The target is a bacterial flavin reductase-like, FMN-binding protein, or one domain of it. Its binding site combines helices, strands and loops, with nonpolar and aromatic side chains, exposed glycine backbone and several arginines. The binder is a 90-residue minibinder.

Target sequence: MSLDSRSFRKALGSFASGVTVITAIDPETDSPVGVTVSAFSSLSLDPPLVLFCLGRTGSCVSAIEAAGRFAVNILADDQRDISARFAGPVDARWRDLAWESLSDGSPALPGALTVLECVLTRTIEGGDHLIFIGEVQTILSRDGARPLIYQGGGYLDFPLP

Starting binder sequence: GLSVEERLENAAEAVEEYLKDTDLKSSPNPFLEPAGEYLEEHNEEFAEFVEELREIVPGISDGELFEILLDAAENPEAFEELLEFIEENQ

Here is the predicted structure of the unmutated complex.
């Protein structure tokens, strides 16, 4: 008996997560790329590693591989619009959006709860997705912000401080 | 006007067209709520059909609606089950 996609997505959606936007500069075009990702995890303390997953044909895959570096923008609870933007149509993601360059050139999104500046160390195949492993070089954090939380195909509100 | 089946086909087609422009395809935990909101804002026929679905299933979330239509777009059996459900609740 095969596992149907709807049941699988529903089961995985029960696991609440933060929301990230992965950003990089495409070295071919010298232009920013970015995509919203919930498939993010810490991996290692020594060396300091994180991972995220993208579909093999994702819009940012070739740019991230060619760049060899990226930023992880962990979103704050007031950044649903940023989350939706980078999950939406590729050609609209950067239109009229302010962003800052990290020391390695990777875009940092203003207002993010945390930004991790990373060097890509390995790409691993996982079915129809790729796992990108990055070594964290720099950490920037914003005090007093709460994370954007995603569960069950939607965002959660923090009802009490 | 269009039959229920034809309107469902059009809604499923709108979902497929949306997927061409995003990274949602094949995701095991996709951003469903934003996708549904985008389509309702940018496709009037989709928005009208979704509003009819909300009358049949009051309280359904935008994300759940999009997921149901995504499943119908990907799977002929899911399409037929949804069509039967709508016809039974008209």

However plausible they seem, the structures and binding effects described here are computed, not measured. Every change is made in the binder, and each trial is compared with the running best, initially the starting design.

## Trial 1: T22V

T22V lowers computed binding. In a binder loop, T22 rests against target G88 and P89, whereas the valine variant cannot be placed reliably. Valine is similar in size but has a methyl in place of the hydroxyl, which suggests that polarity matters here.

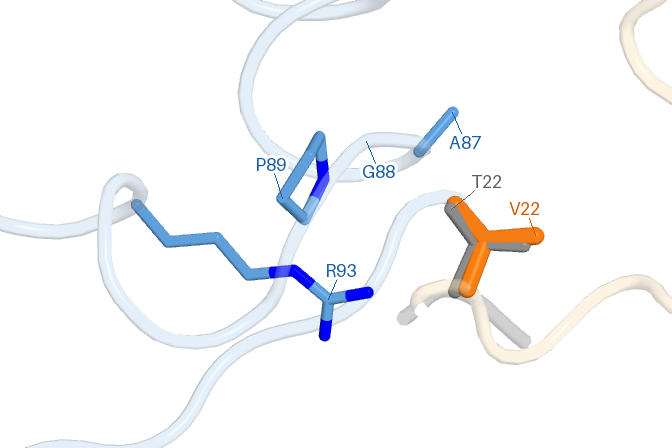
T22V, with the old side chain in gray, the new one in orange, and target A87, G88, P89 and R93 in blue. Each close-up shows one of several predicted models, with close polar atoms joined by dashes; the description keeps to bonds found in a majority of the models.

## Trial 2: F31A

F31A is expected to hurt. The binder's loop residue F31 nestles among target V19, T36, V37, S38, A87 and Y150. With alanine, no dependable complex emerges, probably because a methyl group leaves most of this pocket empty.

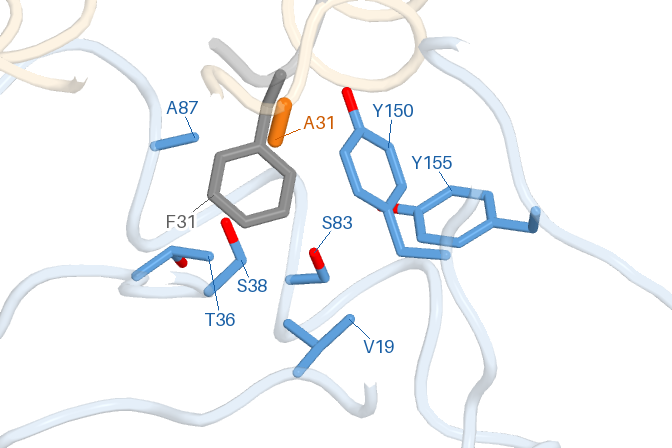
F31A beside target V19, T36, S38, A87 and Y150.

## Trial 3: L32H/E74D

Computed binding goes down with L32H/E74D. Binder L32, in helix 2, touches target G153 and hydrogen-bonds through its backbone to target Y150, while E74, in helix 4, forms a salt bridge with target R9. The variant's contacts are uncertain. A polar ring may fit poorly or the shorter acid may fall short of the arginine, but the two effects cannot be separated.

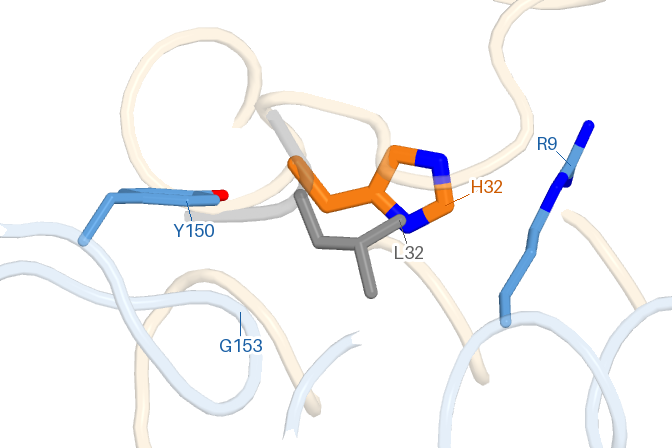
L32H near target R9, Y150 and G153.

## Trial 4: F31M

With F31M, computed binding falls. The binder loses the ring that fills the pocket between target V19 and Y150, and its placement becomes unclear. Since methionine is also hydrophobic, the pocket appears to need the flat, rigid shape of phenylalanine as well.

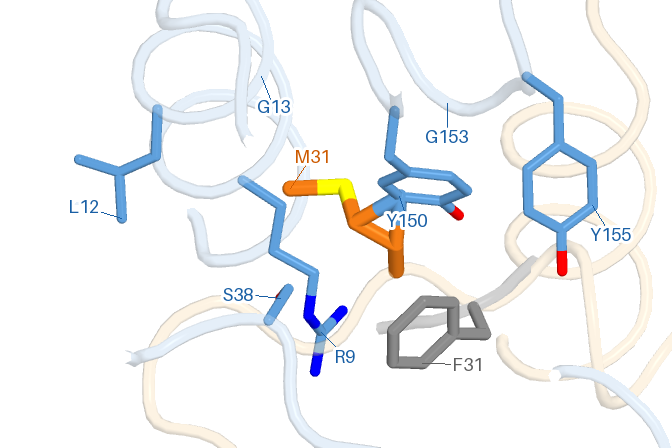
F31M with target L12, S38, Y150 and Y155.

## Trial 5: D23Y/N29L

The loop changes D23Y/N29L are expected to hurt. Binder D23 lies against target V35, hydrogen-bonds to the side chain and backbone of target S59, and pairs with target R93. Binder N29 only grazes the target. The variant has no well-defined bound position. Loss of the aspartate's polar network is a likely cause, although N29L may contribute.

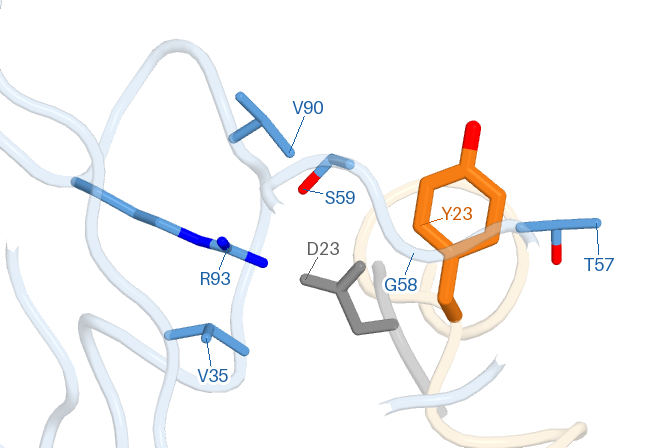
D23Y among target V35, G58, S59 and R93.

## Trial 6: E40V

E40V raises computed binding and is carried forward. Neither side chain at this helix 2 position makes lasting contact with the target. Elsewhere, binder E33 gains a hydrogen bond to the backbone of target Y155, and binder D71 gains a salt bridge with target R6. The effect seems indirect, and the contacts do not show how it arises.

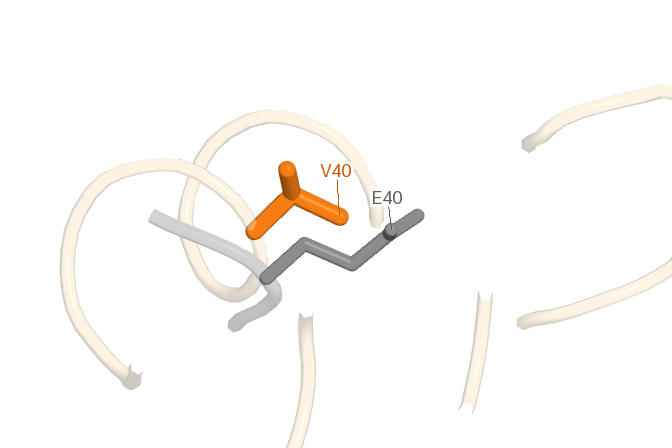
E40V, with no target residue close enough to be drawn.

## Trial 7: F31Y/D71G

F31Y/D71G sends computed binding sharply down. In the running best, F31 fills its pocket and D71, in helix 4, pairs with target R6. The variant cannot be positioned with confidence. The added hydroxyl may be hard to bury, while glycine removes a charge and may loosen the helix, so either change could be responsible.

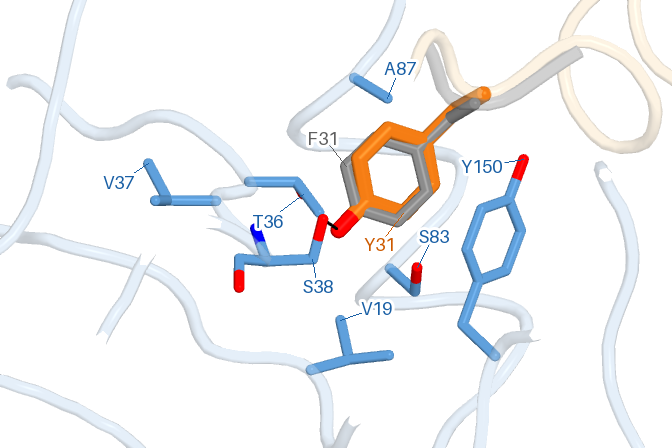
F31Y amid target V19, T36, V37, S38, A87 and Y150.

## Trial 8: S26D/F31N

S26D/F31N is expected to hurt badly. The binder's loop residue S26 only brushes target D128 and H129, whereas F31 is closely surrounded, and the new contacts cannot be assigned. A small polar amide probably suits the pocket poorly, and the new aspartate may also be repelled by target D128.

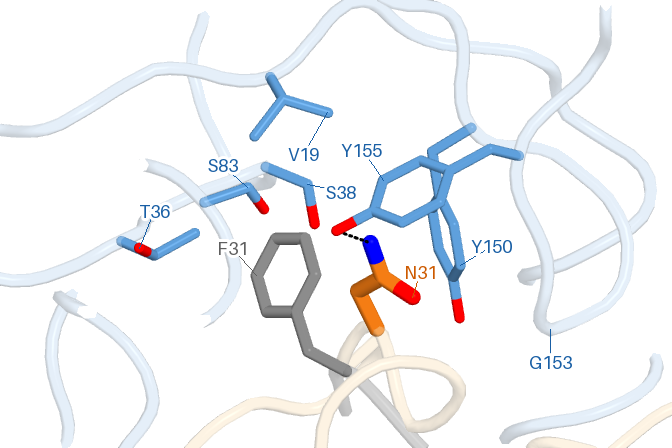
F31N alongside target V19, T36, S38, Y150 and Y155.

## Trial 9: L32A

L32A leaves computed binding about the same and is not kept. Alanine preserves the backbone hydrogen bond to target Y150 but gives up packing against target G153. Binder N29 gains a hydrogen bond to target S38 and contact with target Y150. Meanwhile, binder P28 loses its packing on target F8 and L12, and binder P30 its backbone bond to target Y150. These shifts may offset one another, and the leucine side chain appears dispensable.

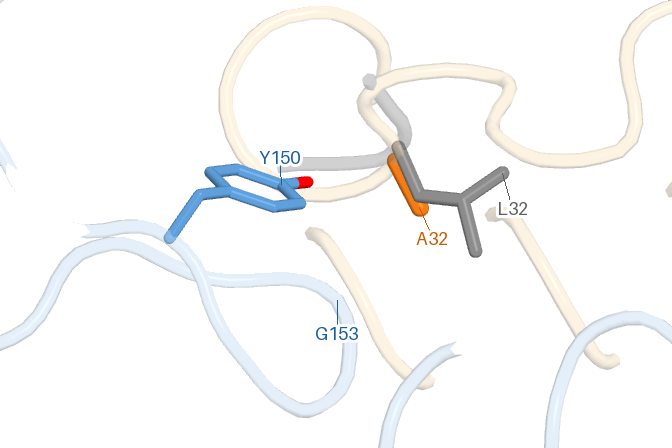
L32A next to target Y150 and G153.

## Trial 10: S27Y

Computed binding drops with S27Y. The binder's loop serine makes only glancing contact with target R9 and H129, and the tyrosine variant yields no trustworthy arrangement. Lost contacts explain little here, but the bulky ring may crowd the loop.

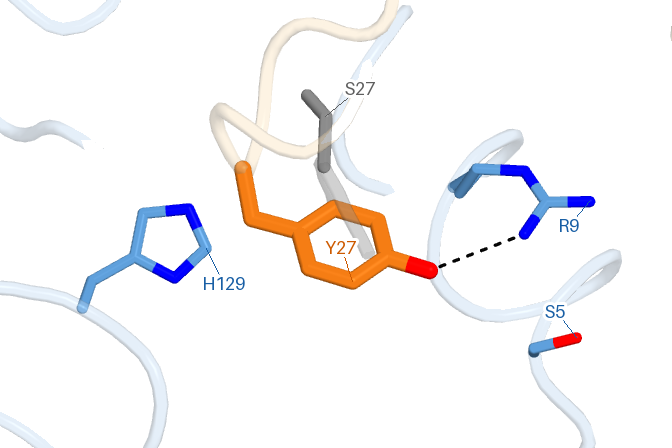
S27Y near target S5, R9 and H129.

## Trial 11: P28S

P28S is expected to hurt. In the binder loop, P28 sits against F8 and L12 of a target helix. With serine, the binding geometry is unresolved. Serine offers less nonpolar surface and frees the backbone, both plausible costs.

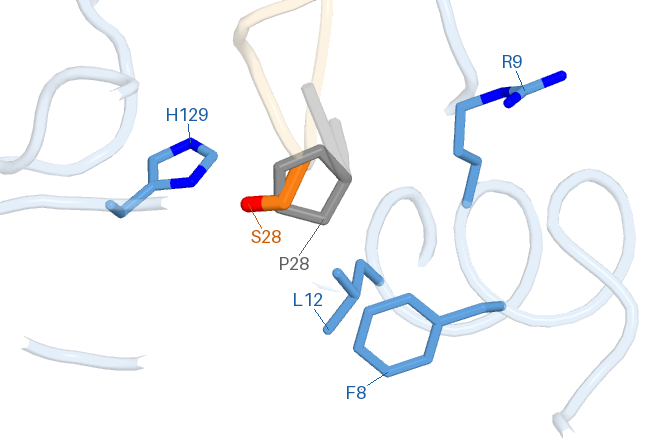
P28S beside target F8, R9, L12 and H129.

## Trial 12: P28K

P28K brings a large fall in computed binding. The proline that meets target F8 and L12 is gone, and no convincing complex is predicted. Lysine would put a positive charge on a nonpolar patch close to target R9, which may explain why it fares worse than serine.

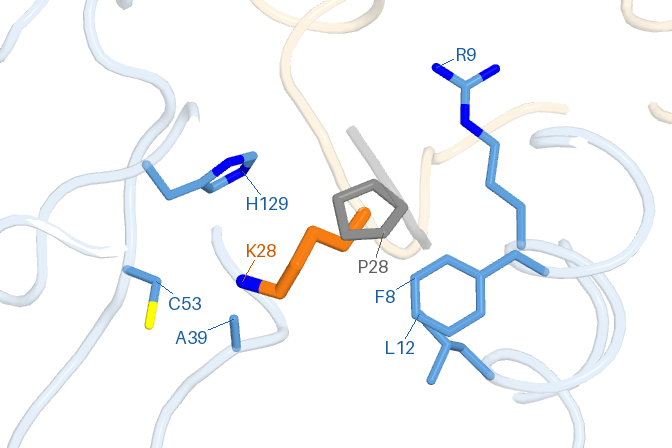
P28K with target F8, R9, L12 and H129.

## Trial 13: E67V

E67V reduces computed binding. In the running best, E67 of helix 4 only skims target R6, yet with valine the binder's position becomes doubtful. A negative charge near target R6 and R9 may be useful even without a steady salt bridge.

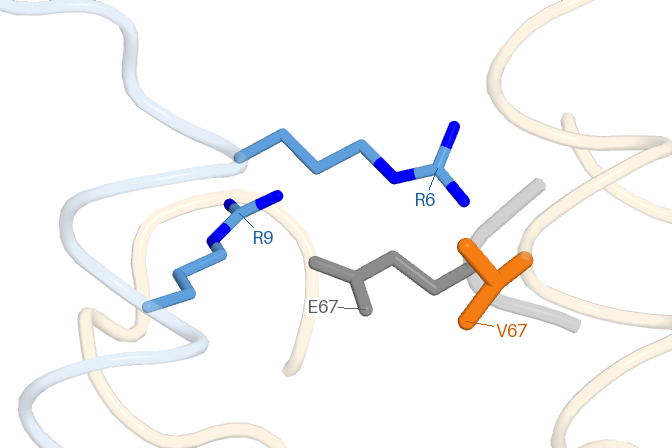
E67V near target R6 and R9.

## Trial 14: E67D

E67D is expected to help and joins E40V in the running best. Where glutamate makes marginal contact, aspartate packs against target R6 and forms salt bridges with both target R6 and R9, although binder D71 loses its own bridge to target R6. The shorter side chain apparently places the same charge better.

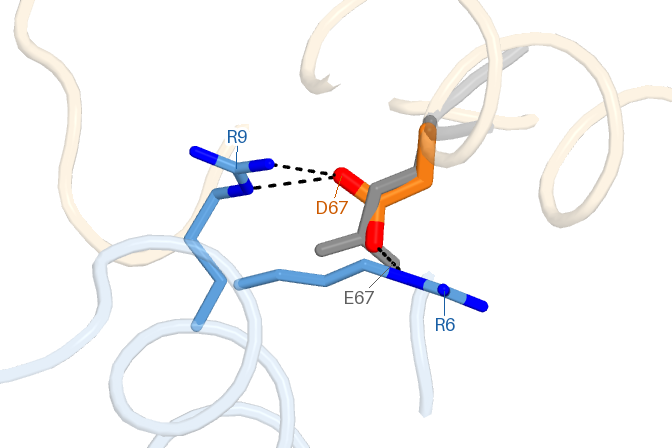
E67D near target R6 and R9.

## Trial 15: E33R

Computed binding falls steeply with E33R. Binder E33, in helix 2, forms a salt bridge with target R80, lies against target G154 and shares a backbone hydrogen bond with target G153. The arginine variant has no reliable placement. Reversing the charge probably turns attraction to target R80 into repulsion.

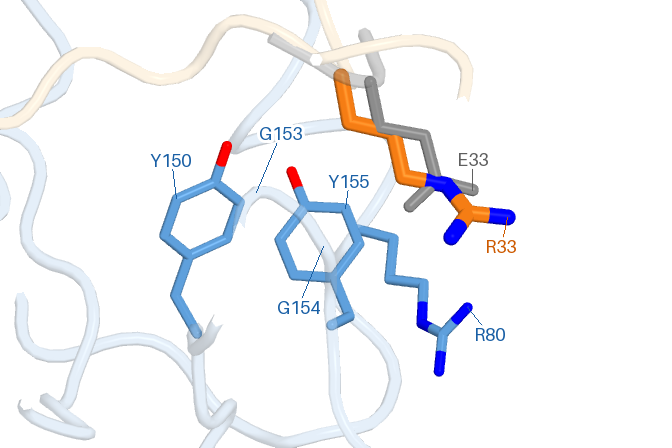
E33R with target R80, G153, G154 and Y155.

## Trial 16: D21G/P34D

D21G/P34D is expected to hurt greatly. In helix 1, G21 keeps the backbone hydrogen bond to target V90. In helix 2, D34 retains proline's contacts with target A84 and Y155 and adds a hydrogen bond to the latter. Binder D23 gains contact with target G58, while binder N29 and L32 lose their packing on target L12 and G153, respectively. These modest shifts do not explain so large a drop. Added flexibility or partial burial of the new charge might.

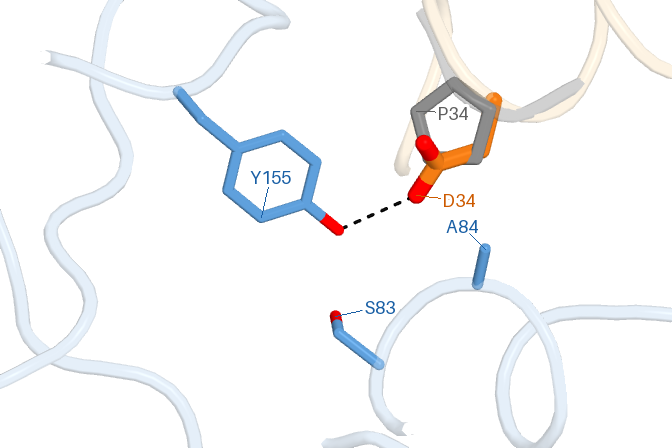
P34D beside target S83, A84 and Y155.

## Trial 17: E16R/D21M

With E16R/D21M, computed binding goes up, and both helix 1 changes are kept. Binder position 16 has no persistent target contact before or after. M21 maintains the backbone bond to target V90 and adds packing against target P89, while binder I68 gains contact with target R6. Methionine plausibly suits the nonpolar proline ring, but its effect is not isolated from that of E16R.

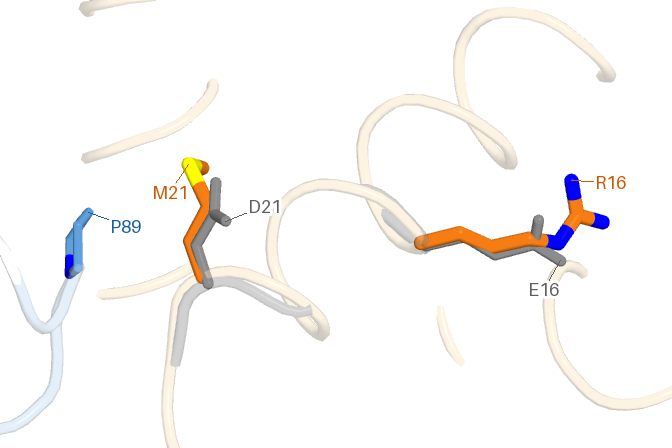
D21M and E16R, shown with target P89.

## The overall best design

The best design carries E16R/D21M/E40V/E67D. Its computed binding is far above that of the start, and its interface is predicted with confidence.

Final binder sequence: GLSVEERLENAAEAVREYLKMTDLKSSPNPFLEPAGEYLVEHNEEFAEFVEELREIVPGISDGELFDILLDAAENPEAFEELLEFIEENQ

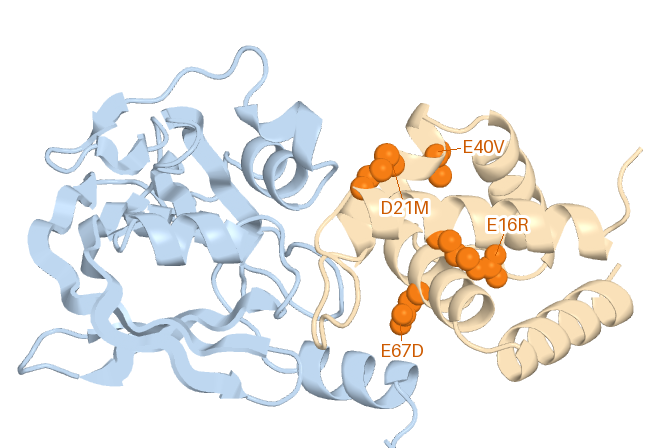
The whole final complex, with the target in pale blue, the binder in pale orange and the side chains that differ from the start as orange spheres.

## What this target wants from a binder

The predictions favor an interface built on binder positions 21 to 34. At its center is phenylalanine at 31, in the pocket lined by target V19, T36, V37, S38, A87, Y150 and Y155. Around it, they favor proline at 28 against target F8 and L12, threonine at 22, a small residue at 27 and glutamate at 33 near target R80. Methionine at 21, aspartate at 23 and proline at 34 are also preferred, though only on the evidence of paired changes. Position 32 seems to work mainly through its backbone and accepts leucine or alanine.

On helix 4, the predictions favor acids facing target R6 and R9, particularly aspartate at 67, with binder E64 and E74 supplying further salt bridges. Valine at 40 is expected to help from outside the interface. The changes to avoid, by these predictions, are replacing the ring at 31, putting a polar or charged residue at 28, adding bulk at 27, losing the hydroxyl at 22, and removing or reversing negative charges that face the target's arginines.